Fitting a nanobody to a VapC toxin

A leucine on a target helix lies at the heart of this binding site, ringed by side chains from the nanobody's binding loops. The target is a VapC family toxin from a type II toxin-antitoxin system in Xanthobacteraceae. Nothing here comes from a binding experiment: the structures and outcomes are all predictions.

Target sequence: MTGFLLDTNVISELTRPDRNPRVVAFLDALEDGYVSVVTLHELAFGLERLQDGARRRALTEAVERFLALYSDRILSVHTPEAKAAAVLRAAQAQRGRGLHLADSLIAATALVHGLTLATRNTADFTGLGVALHDSFQA

Starting nanobody: EVQLQASGGGLVQPGGSLRLSCAASGIIFSEYVMSWYRQAPGKQREVVATINPGGRANYQDSVEGRFTISRDMAKNTVYLQMNSLKPEDTAVYFCNAFSLRSPAANYWGQGTQVTVSS

The two are predicted to dock like this:
């Protein structure tokens, strides 16, 4: 059974009032989900950028409630992930493509753990050798 | 109107067991993530166990292997079976329900006191 690594944009969909019902259905049925520590960083950064106030607090609480579902399934970046990410970034640079560090670490985490990356931005990860799932389409 | 009624707390000796119940009304139970949280005096409220709509359970490290979350869909009730209780499990326990379908769908029950002491 192949598990899923949830990209930041899948989780951030839950902060939108007009959230995609296909993403909701995917997450409701998900048995083997994981979250990268890099995604935790990106979510926290996005929240910290908001003006302090009730909206920021409400969104922070909503994200924390969701992440509690995965408290045992947070994957850290260790040496294998870092080296794999470097290889991915170098290969994309040789093709004339920029691959941001965060995306490379997320893709590398999926590769190291044999996980399918659930993301909206499958085009950003095409050709990296990582299995992809577009949770926004079905 | 959504209501969550938690019960089953009490005084118990170390090593003992308790079963908490949370009866839910006013929600479509199969569409909610059900959770138990706890809060010890002077501490922040923390998640103890969750069960998602598909039935996957998740536990805080300190209770894994000792606590079991479960639900009865016919009775709209979620349970927390607490075994091998320790003094550090002493807290007020709260039932929570939230839905991934709506950002406003987050509801809390009243707490039930669990006290573990000799």
């Amino acid at each position: 059974m192949t598990g899923f690594l949830l990209d930041t944009n899948v989780i951030s969909e839950l902060t939108r009032p007009d959230r995609n019902p296909r993403v909701v259905a995917f997450l409701d049925a998900l048995e083997d989900g994981y979250v990268s520590v890099v995604t935790l960083h990106e979510l926290a950064f996005g929240l910290e950028r908001l003006q302090d106030g009730a909206r920021r607090r409400a969104l922070t609480e909503a994200v924390e409630r969701f992440l509690a579902l995965y408290s045992d399934r947070i994957l850290s970046v260790h040496t294998p992930e870092a080296k794999a990410a470097a290889v991915l970034r170098a290969a994309q640079a040789q093709r004339g493509r920029g691959l941001h560090l965060a995306d490379s670490l997320i893709a590398a985490t999926a590769l190291v753990h044999g996980l399918t990356l659930a993301t909206r931005n499958t085009a950003d990860f095409t050709g990296l050798g990582v299995a992809l799932h577009d949770s926004f389409q079905a | 109107e959504v209501q969550l009624q938690a019960s089953g707390g009490g005084l118990v000796q170390p090593g003992g067991s308790l079963r908490l119940s949370c009866a839910a009304s006013g929600i479509i139970f199969s569409e909610y993530v059900m959770s138990w949280y706890r809060q010890a005096p002077g501490k922040q409220r923390e998640v103890v166990a969750t069960i998602n709509p598909g039935g996957r359970a998740n536990y805080q490290d300190s209770v894994e292997g000792r606590f079991t979350i479960s639900r009865d869909m016919a009775k709209n009730t979620v349970y927390l079976q607490m075994n091998s209780l320790k003094p550090e499990d002493t807290a007020v326990y709260f039932c929570n329900a939230f839905s991934l379908r709506s950002p406003a769908a987050n509801y809390w029950g009243q707490g039930t006191q669990v006290t573990v002491s000799s």

Residues are numbered sequentially along each chain, not by an antibody scheme. The central leucine is target L69, and binder V33, T50, N58 and F98 rest against it. Binder L100 reaches a hydrophobic patch of target L14, L27 and F66. Each trial alters the parent, meaning the best design so far.

Trial 1. What does P53K do in CDR2? Prediction: the design is much more likely to bind, by the model, and becomes the parent. Binder P53 only leans on target D28, whereas lysine keeps that contact and adds a salt bridge. The charge pairing probably explains the gain, which comes even though binder L100 loses a backbone hydrogen bond to target R19.

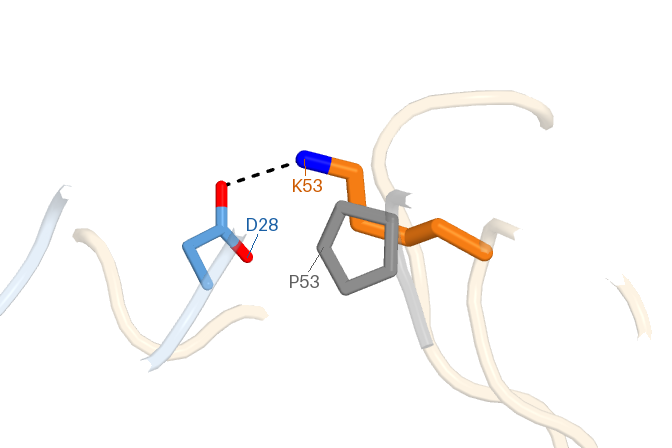
P53K beside target D28, with the old side chain gray, the new one orange and the target blue. These views use one predicted model apiece and draw its polar contacts as dashes; some don't hold up in repeat predictions, and the text doesn't count them.

Trial 2. How does T50N, also in CDR2, fare? Prediction: modelled affinity is about the same, and the parent stays. Like threonine, asparagine rests on target L69, and it adds a hydrogen bond to the backbone of target A68. A new hydrogen bond may only repay the cost of taking polar groups out of water.

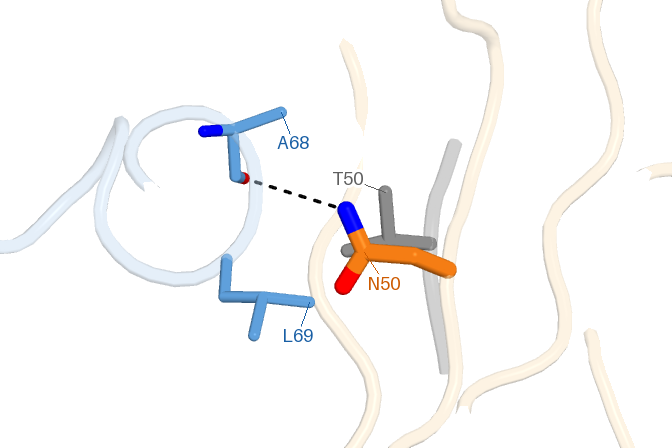
T50N with target A68 and L69.

Trial 3. What about G54D in CDR2 with F98L in CDR3? Prediction: computed affinity is much lower. In the parent, binder G54 grazes target E31 and binder F98 lies against target R65, but the variant cannot be placed reliably. Aspartate may repel E31, and leucine lacks a flat ring to lay along the arginine. Either change could be responsible.

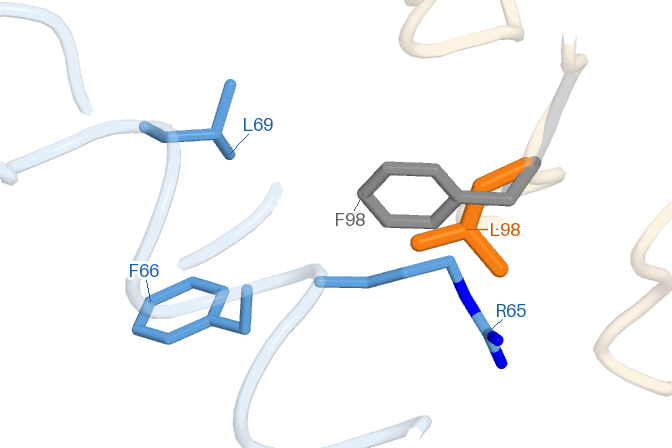
F98L laid onto the parent's pose, with target R65, F66 and L69.

Trial 4. What happens with N58W in CDR2? Prediction: binding is far less likely, by the model. Binder N58 touches target L69 and hydrogen bonds to target S71 and D72. With tryptophan, no dependable binding arrangement emerges. Its bulky ring probably cannot reproduce the bonds that a small amide makes with this loop.

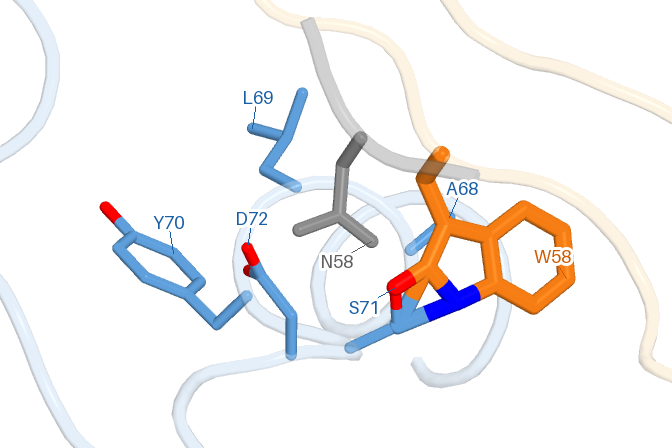
N58W with target A68, L69, S71 and D72.

Trial 5. How does CDR3 respond to L100R with N106D? Prediction: expected affinity is much lower. Binder L100 normally nestles against target L14, L27, D28 and F66, and binder N106 against target R65. The variant's placement is uncertain. Putting a charge on a largely hydrophobic patch is a plausible cause, though this trial cannot separate the changes.

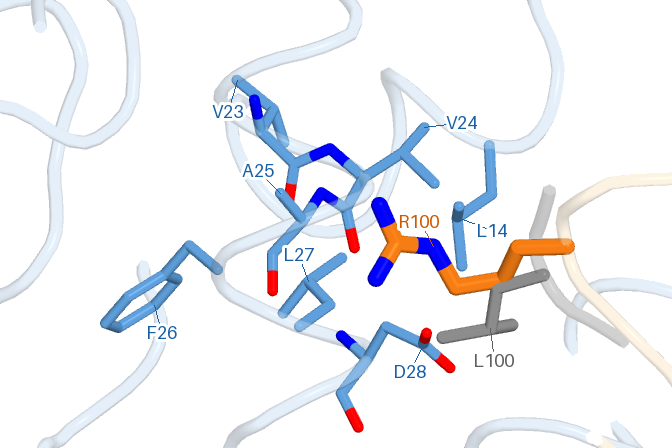
L100R laid onto the parent's pose, with target residues including L14, V24, L27 and D28.

Trial 6. What is the effect of Y59P in CDR2? Prediction: the model finds binding about as likely as before, so the parent is kept. Binder Y59 only brushes target S71, and proline has no lasting contact. Binder N58 gains a hydrogen bond to the backbone of target A68, without evident benefit. The tyrosine seems to contribute little.

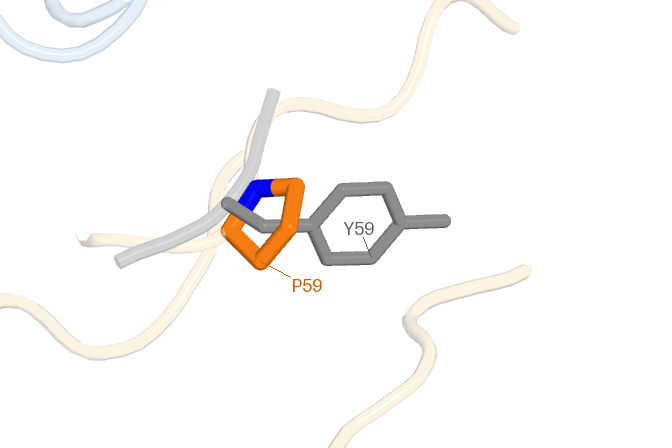
Y59P, with no target residue close enough to draw.

Trial 7. What if F98L comes with P103A in CDR3? Prediction: the pair is much less likely to bind, by the model. The parent sets F98 against target R65 and P103 against target R19, while the variant finds no convincing fit. Both changes remove a ring that lies on an arginine, so lost packing at either could be the reason.

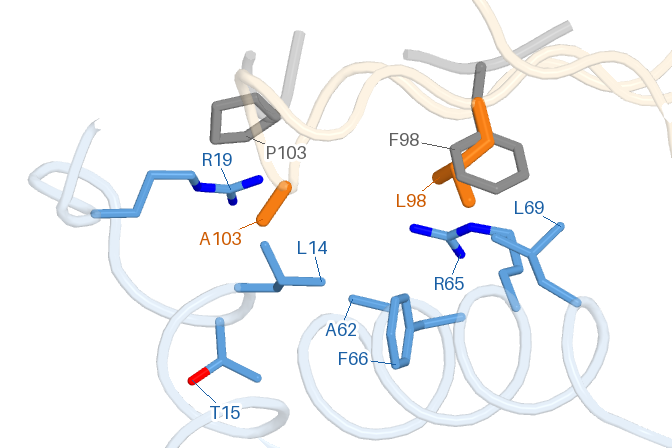
F98L and P103A with target residues including R19, R65, F66 and L69.

Trial 8. What does N96G do at the start of CDR3? Prediction: modelled affinity is far lower. Binder N96 hardly reaches target R65, and glycine makes no steady contact, so the local contacts explain little. Elsewhere, binder N58 loses a hydrogen bond to target S71 and binder L100 leaves target L14, although binder P103 gains a backbone bond to R65. The asparagine may help hold CDR3 in shape.

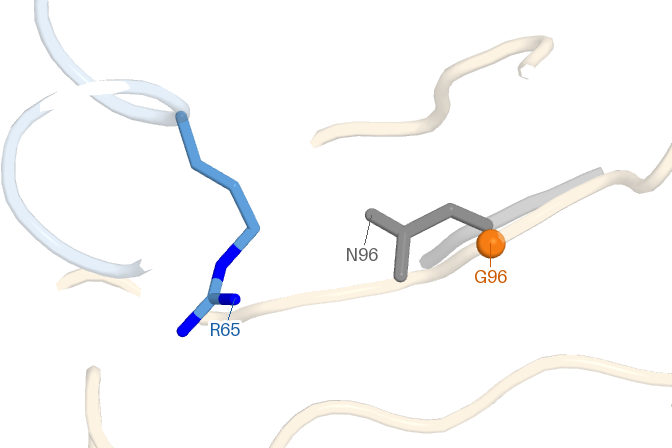
N96G near target R65.

Trial 9. How does L100R fare alone? Prediction: by the model, it is much less likely to bind. Leucine's packing on target L14, L27, D28 and F66 gives way to a complex too uncertain to interpret. This change is therefore enough for a loss like that in trial 5, probably because the patch offers a buried charge little compensation.

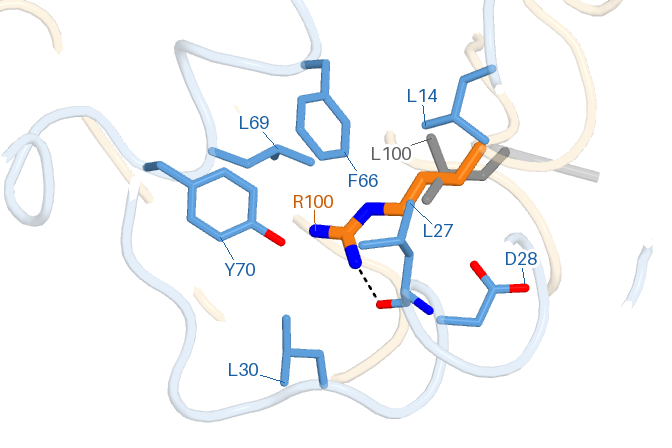
L100R with target residues including L14, L27, D28 and F66.

Trial 10. What comes of combining Y59F and N96G? Prediction: computed affinity is much lower. Binder Y59 and N96 only skim target S71 and R65, respectively, and the variant has no reliable placement. Since N96G alone causes a large drop, it is the likelier culprit, and removing the tyrosine's hydroxyl does not rescue it.

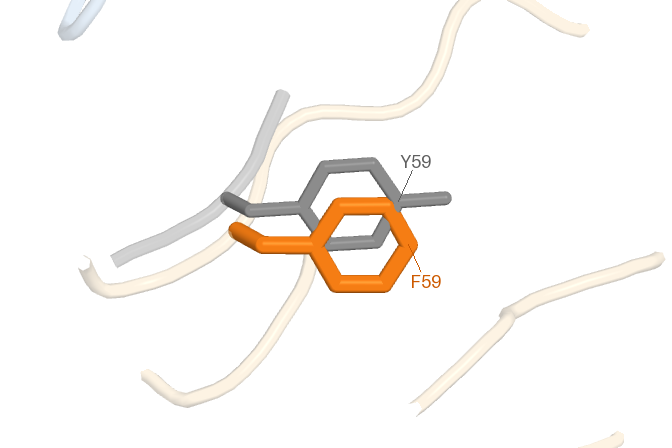
Y59F, with no target residue near enough to show.

Trial 11. Where does R56G in CDR2 lead? Prediction: binding becomes far less likely in the model. Binder R56 sits near the like charge of target R73, but also hydrogen bonds to the backbone of target L69. With glycine, no clear docking position emerges. Losing that bond and loosening the loop may outweigh any relief from repulsion.

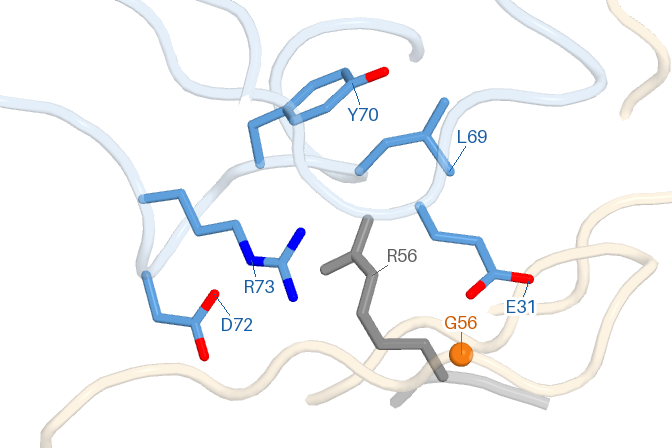
R56G with target E31, L69, Y70, D72 and R73.

Trial 12. And R56G together with A105D in CDR3? Prediction: expected affinity is again much lower than the parent's. Binder A105 has no persistent target contact, the arginine that bonds to target L69 is gone, and the complex remains unresolved. R56G is enough to explain this, so the aspartate's own effect is unknown.

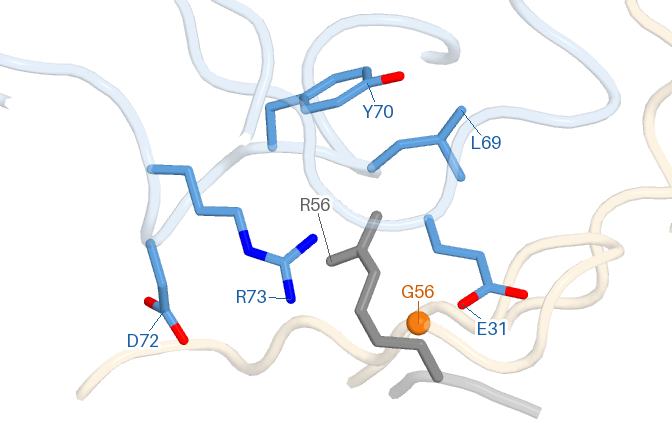
R56G in the paired variant, with target residues including E31, L69 and R73.

Trial 13. What does N52W in CDR2 do alongside L100R? Prediction: modelled affinity is lower. Binder position 52 trades a hydrogen bond to target E31 for packing on target E31, L69 and Y70. Binder R100 loses leucine's contact with target L14 but bonds to the target backbone at L27, D28 and L30. The nanobody shifts, and its R56 and N58 lose hydrogen bonds to target L69 and S71. The drop is smaller than with L100R alone, so tryptophan seems to compensate in part.

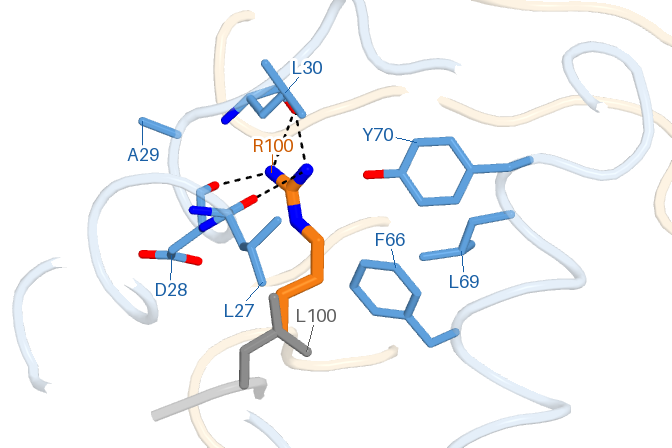
L100R with target residues including L27, D28, L30 and F66.

Trial 14. How about V33Q in CDR1 with F98E? Prediction: this design is much less likely to bind, by the model. In the parent, V33 touches target L69 and F98 touches target R65; the variant yields no trustworthy arrangement. Glutamate could in principle pair with R65, but making both side chains polar probably sacrifices too much packing.

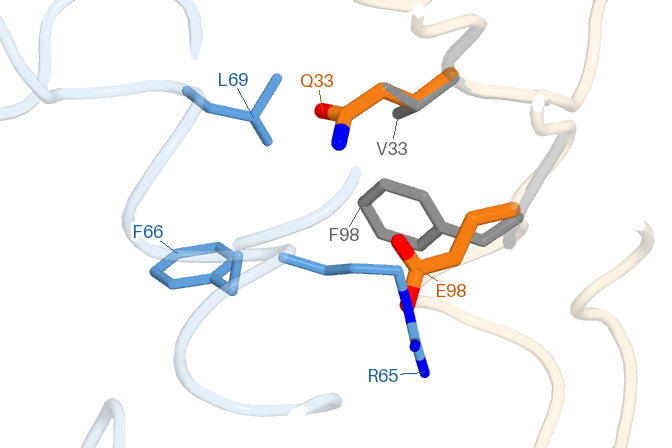
V33Q and F98E laid onto the parent's pose, with target R65, F66 and L69.

Trial 15. What follows from T50W and R56Y in CDR2? Prediction: computed affinity is far lower. Binder W50 extends threonine's packing from target L69 to Y70 and takes over R56's bond to the L69 backbone. Binder Y56 hydrogen bonds to target E31, D32 and R73. However, the nanobody moves: its V33 leaves L69, its N58 loses a bond to target S71, and its D61 nears the like charge of target D72. The new contacts apparently cannot make up for the disturbed fit.

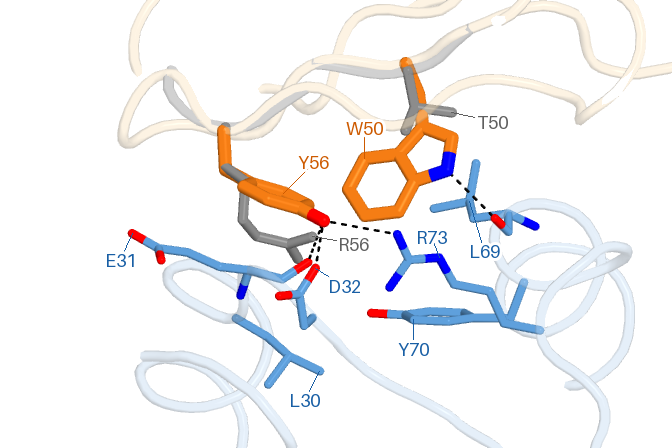
T50W and R56Y, with the old binder laid onto the new pose, near target E31, D32, L69 and R73.

Trial 16. What do V33Y in CDR1 and G54S in CDR2 do together? Prediction: modelled affinity is higher, and this becomes the parent. Tyrosine keeps valine's contact with target L69 and adds a hydrogen bond to target D28. Serine hydrogen bonds to target E31, which glycine scarcely touches. Hydroxyls plausibly suit these acidic residues, though neither change can be credited alone.

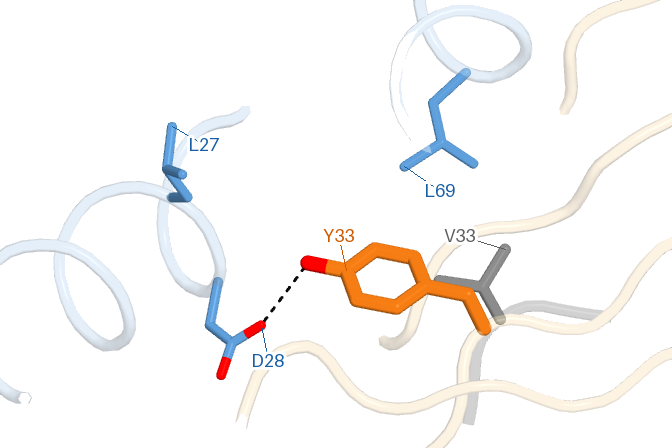
V33Y with target L27, D28 and L69.

Trial 17. How do L100A and A104D play out in CDR3? Prediction: the model rates binding less likely, so the parent stands. Alanine keeps the contact with target L14 and the backbone bond to target R19, but no longer reaches target L27 or F66. Binder position 104 has no steady contact either way, which points to lost hydrophobic packing without proving it.

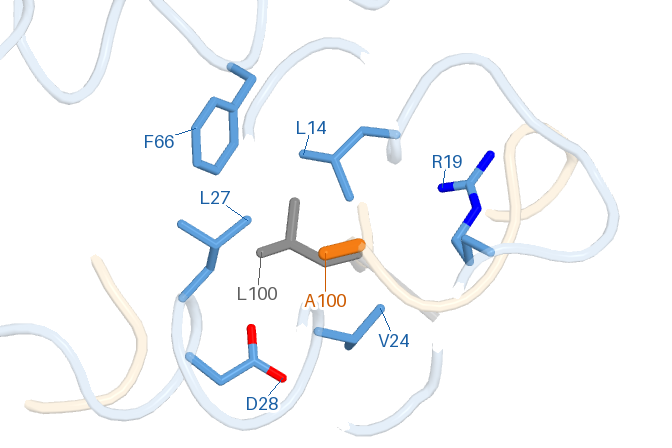
L100A with target residues including L14, R19, L27 and F66.

The best design carries V33Y, P53K and G54S. Its predicted affinity is much higher than the starting nanobody's, with moderate confidence in the modelled interface.

Final nanobody: EVQLQASGGGLVQPGGSLRLSCAASGIIFSEYYMSWYRQAPGKQREVVATINKSGRANYQDSVEGRFTISRDMAKNTVYLQMNSLKPEDTAVYFCNAFSLRSPAANYWGQGTQVTVSS

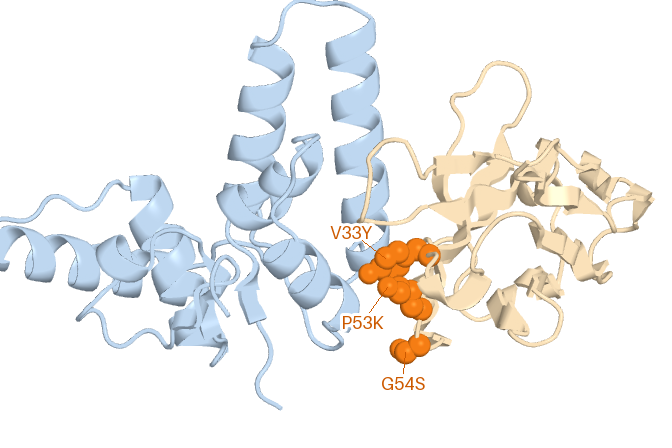
The final complex, with the target pale blue, the binder pale orange and the changed side chains as orange spheres.

For this target, the predictions favor a hydrophobic core edged with polar contacts. In the core, they favor leucine at binder position 100 for target L14, L27 and F66, and keeping binder F98 against target R65 and L69, although F98 is never changed alone. At the edge, they favor a positive side chain at binder position 53 for target D28, and the binder hydroxyl pair Y33 and S54 for target D28 and E31. Binder R56, N58 and N96 are best retained, while positions 50 and 59 allow some variation. The predictions disfavor arginine at position 100, tryptophan at 58, glycine at 56 or 96, and bulky combinations that gain contacts by displacing existing ones.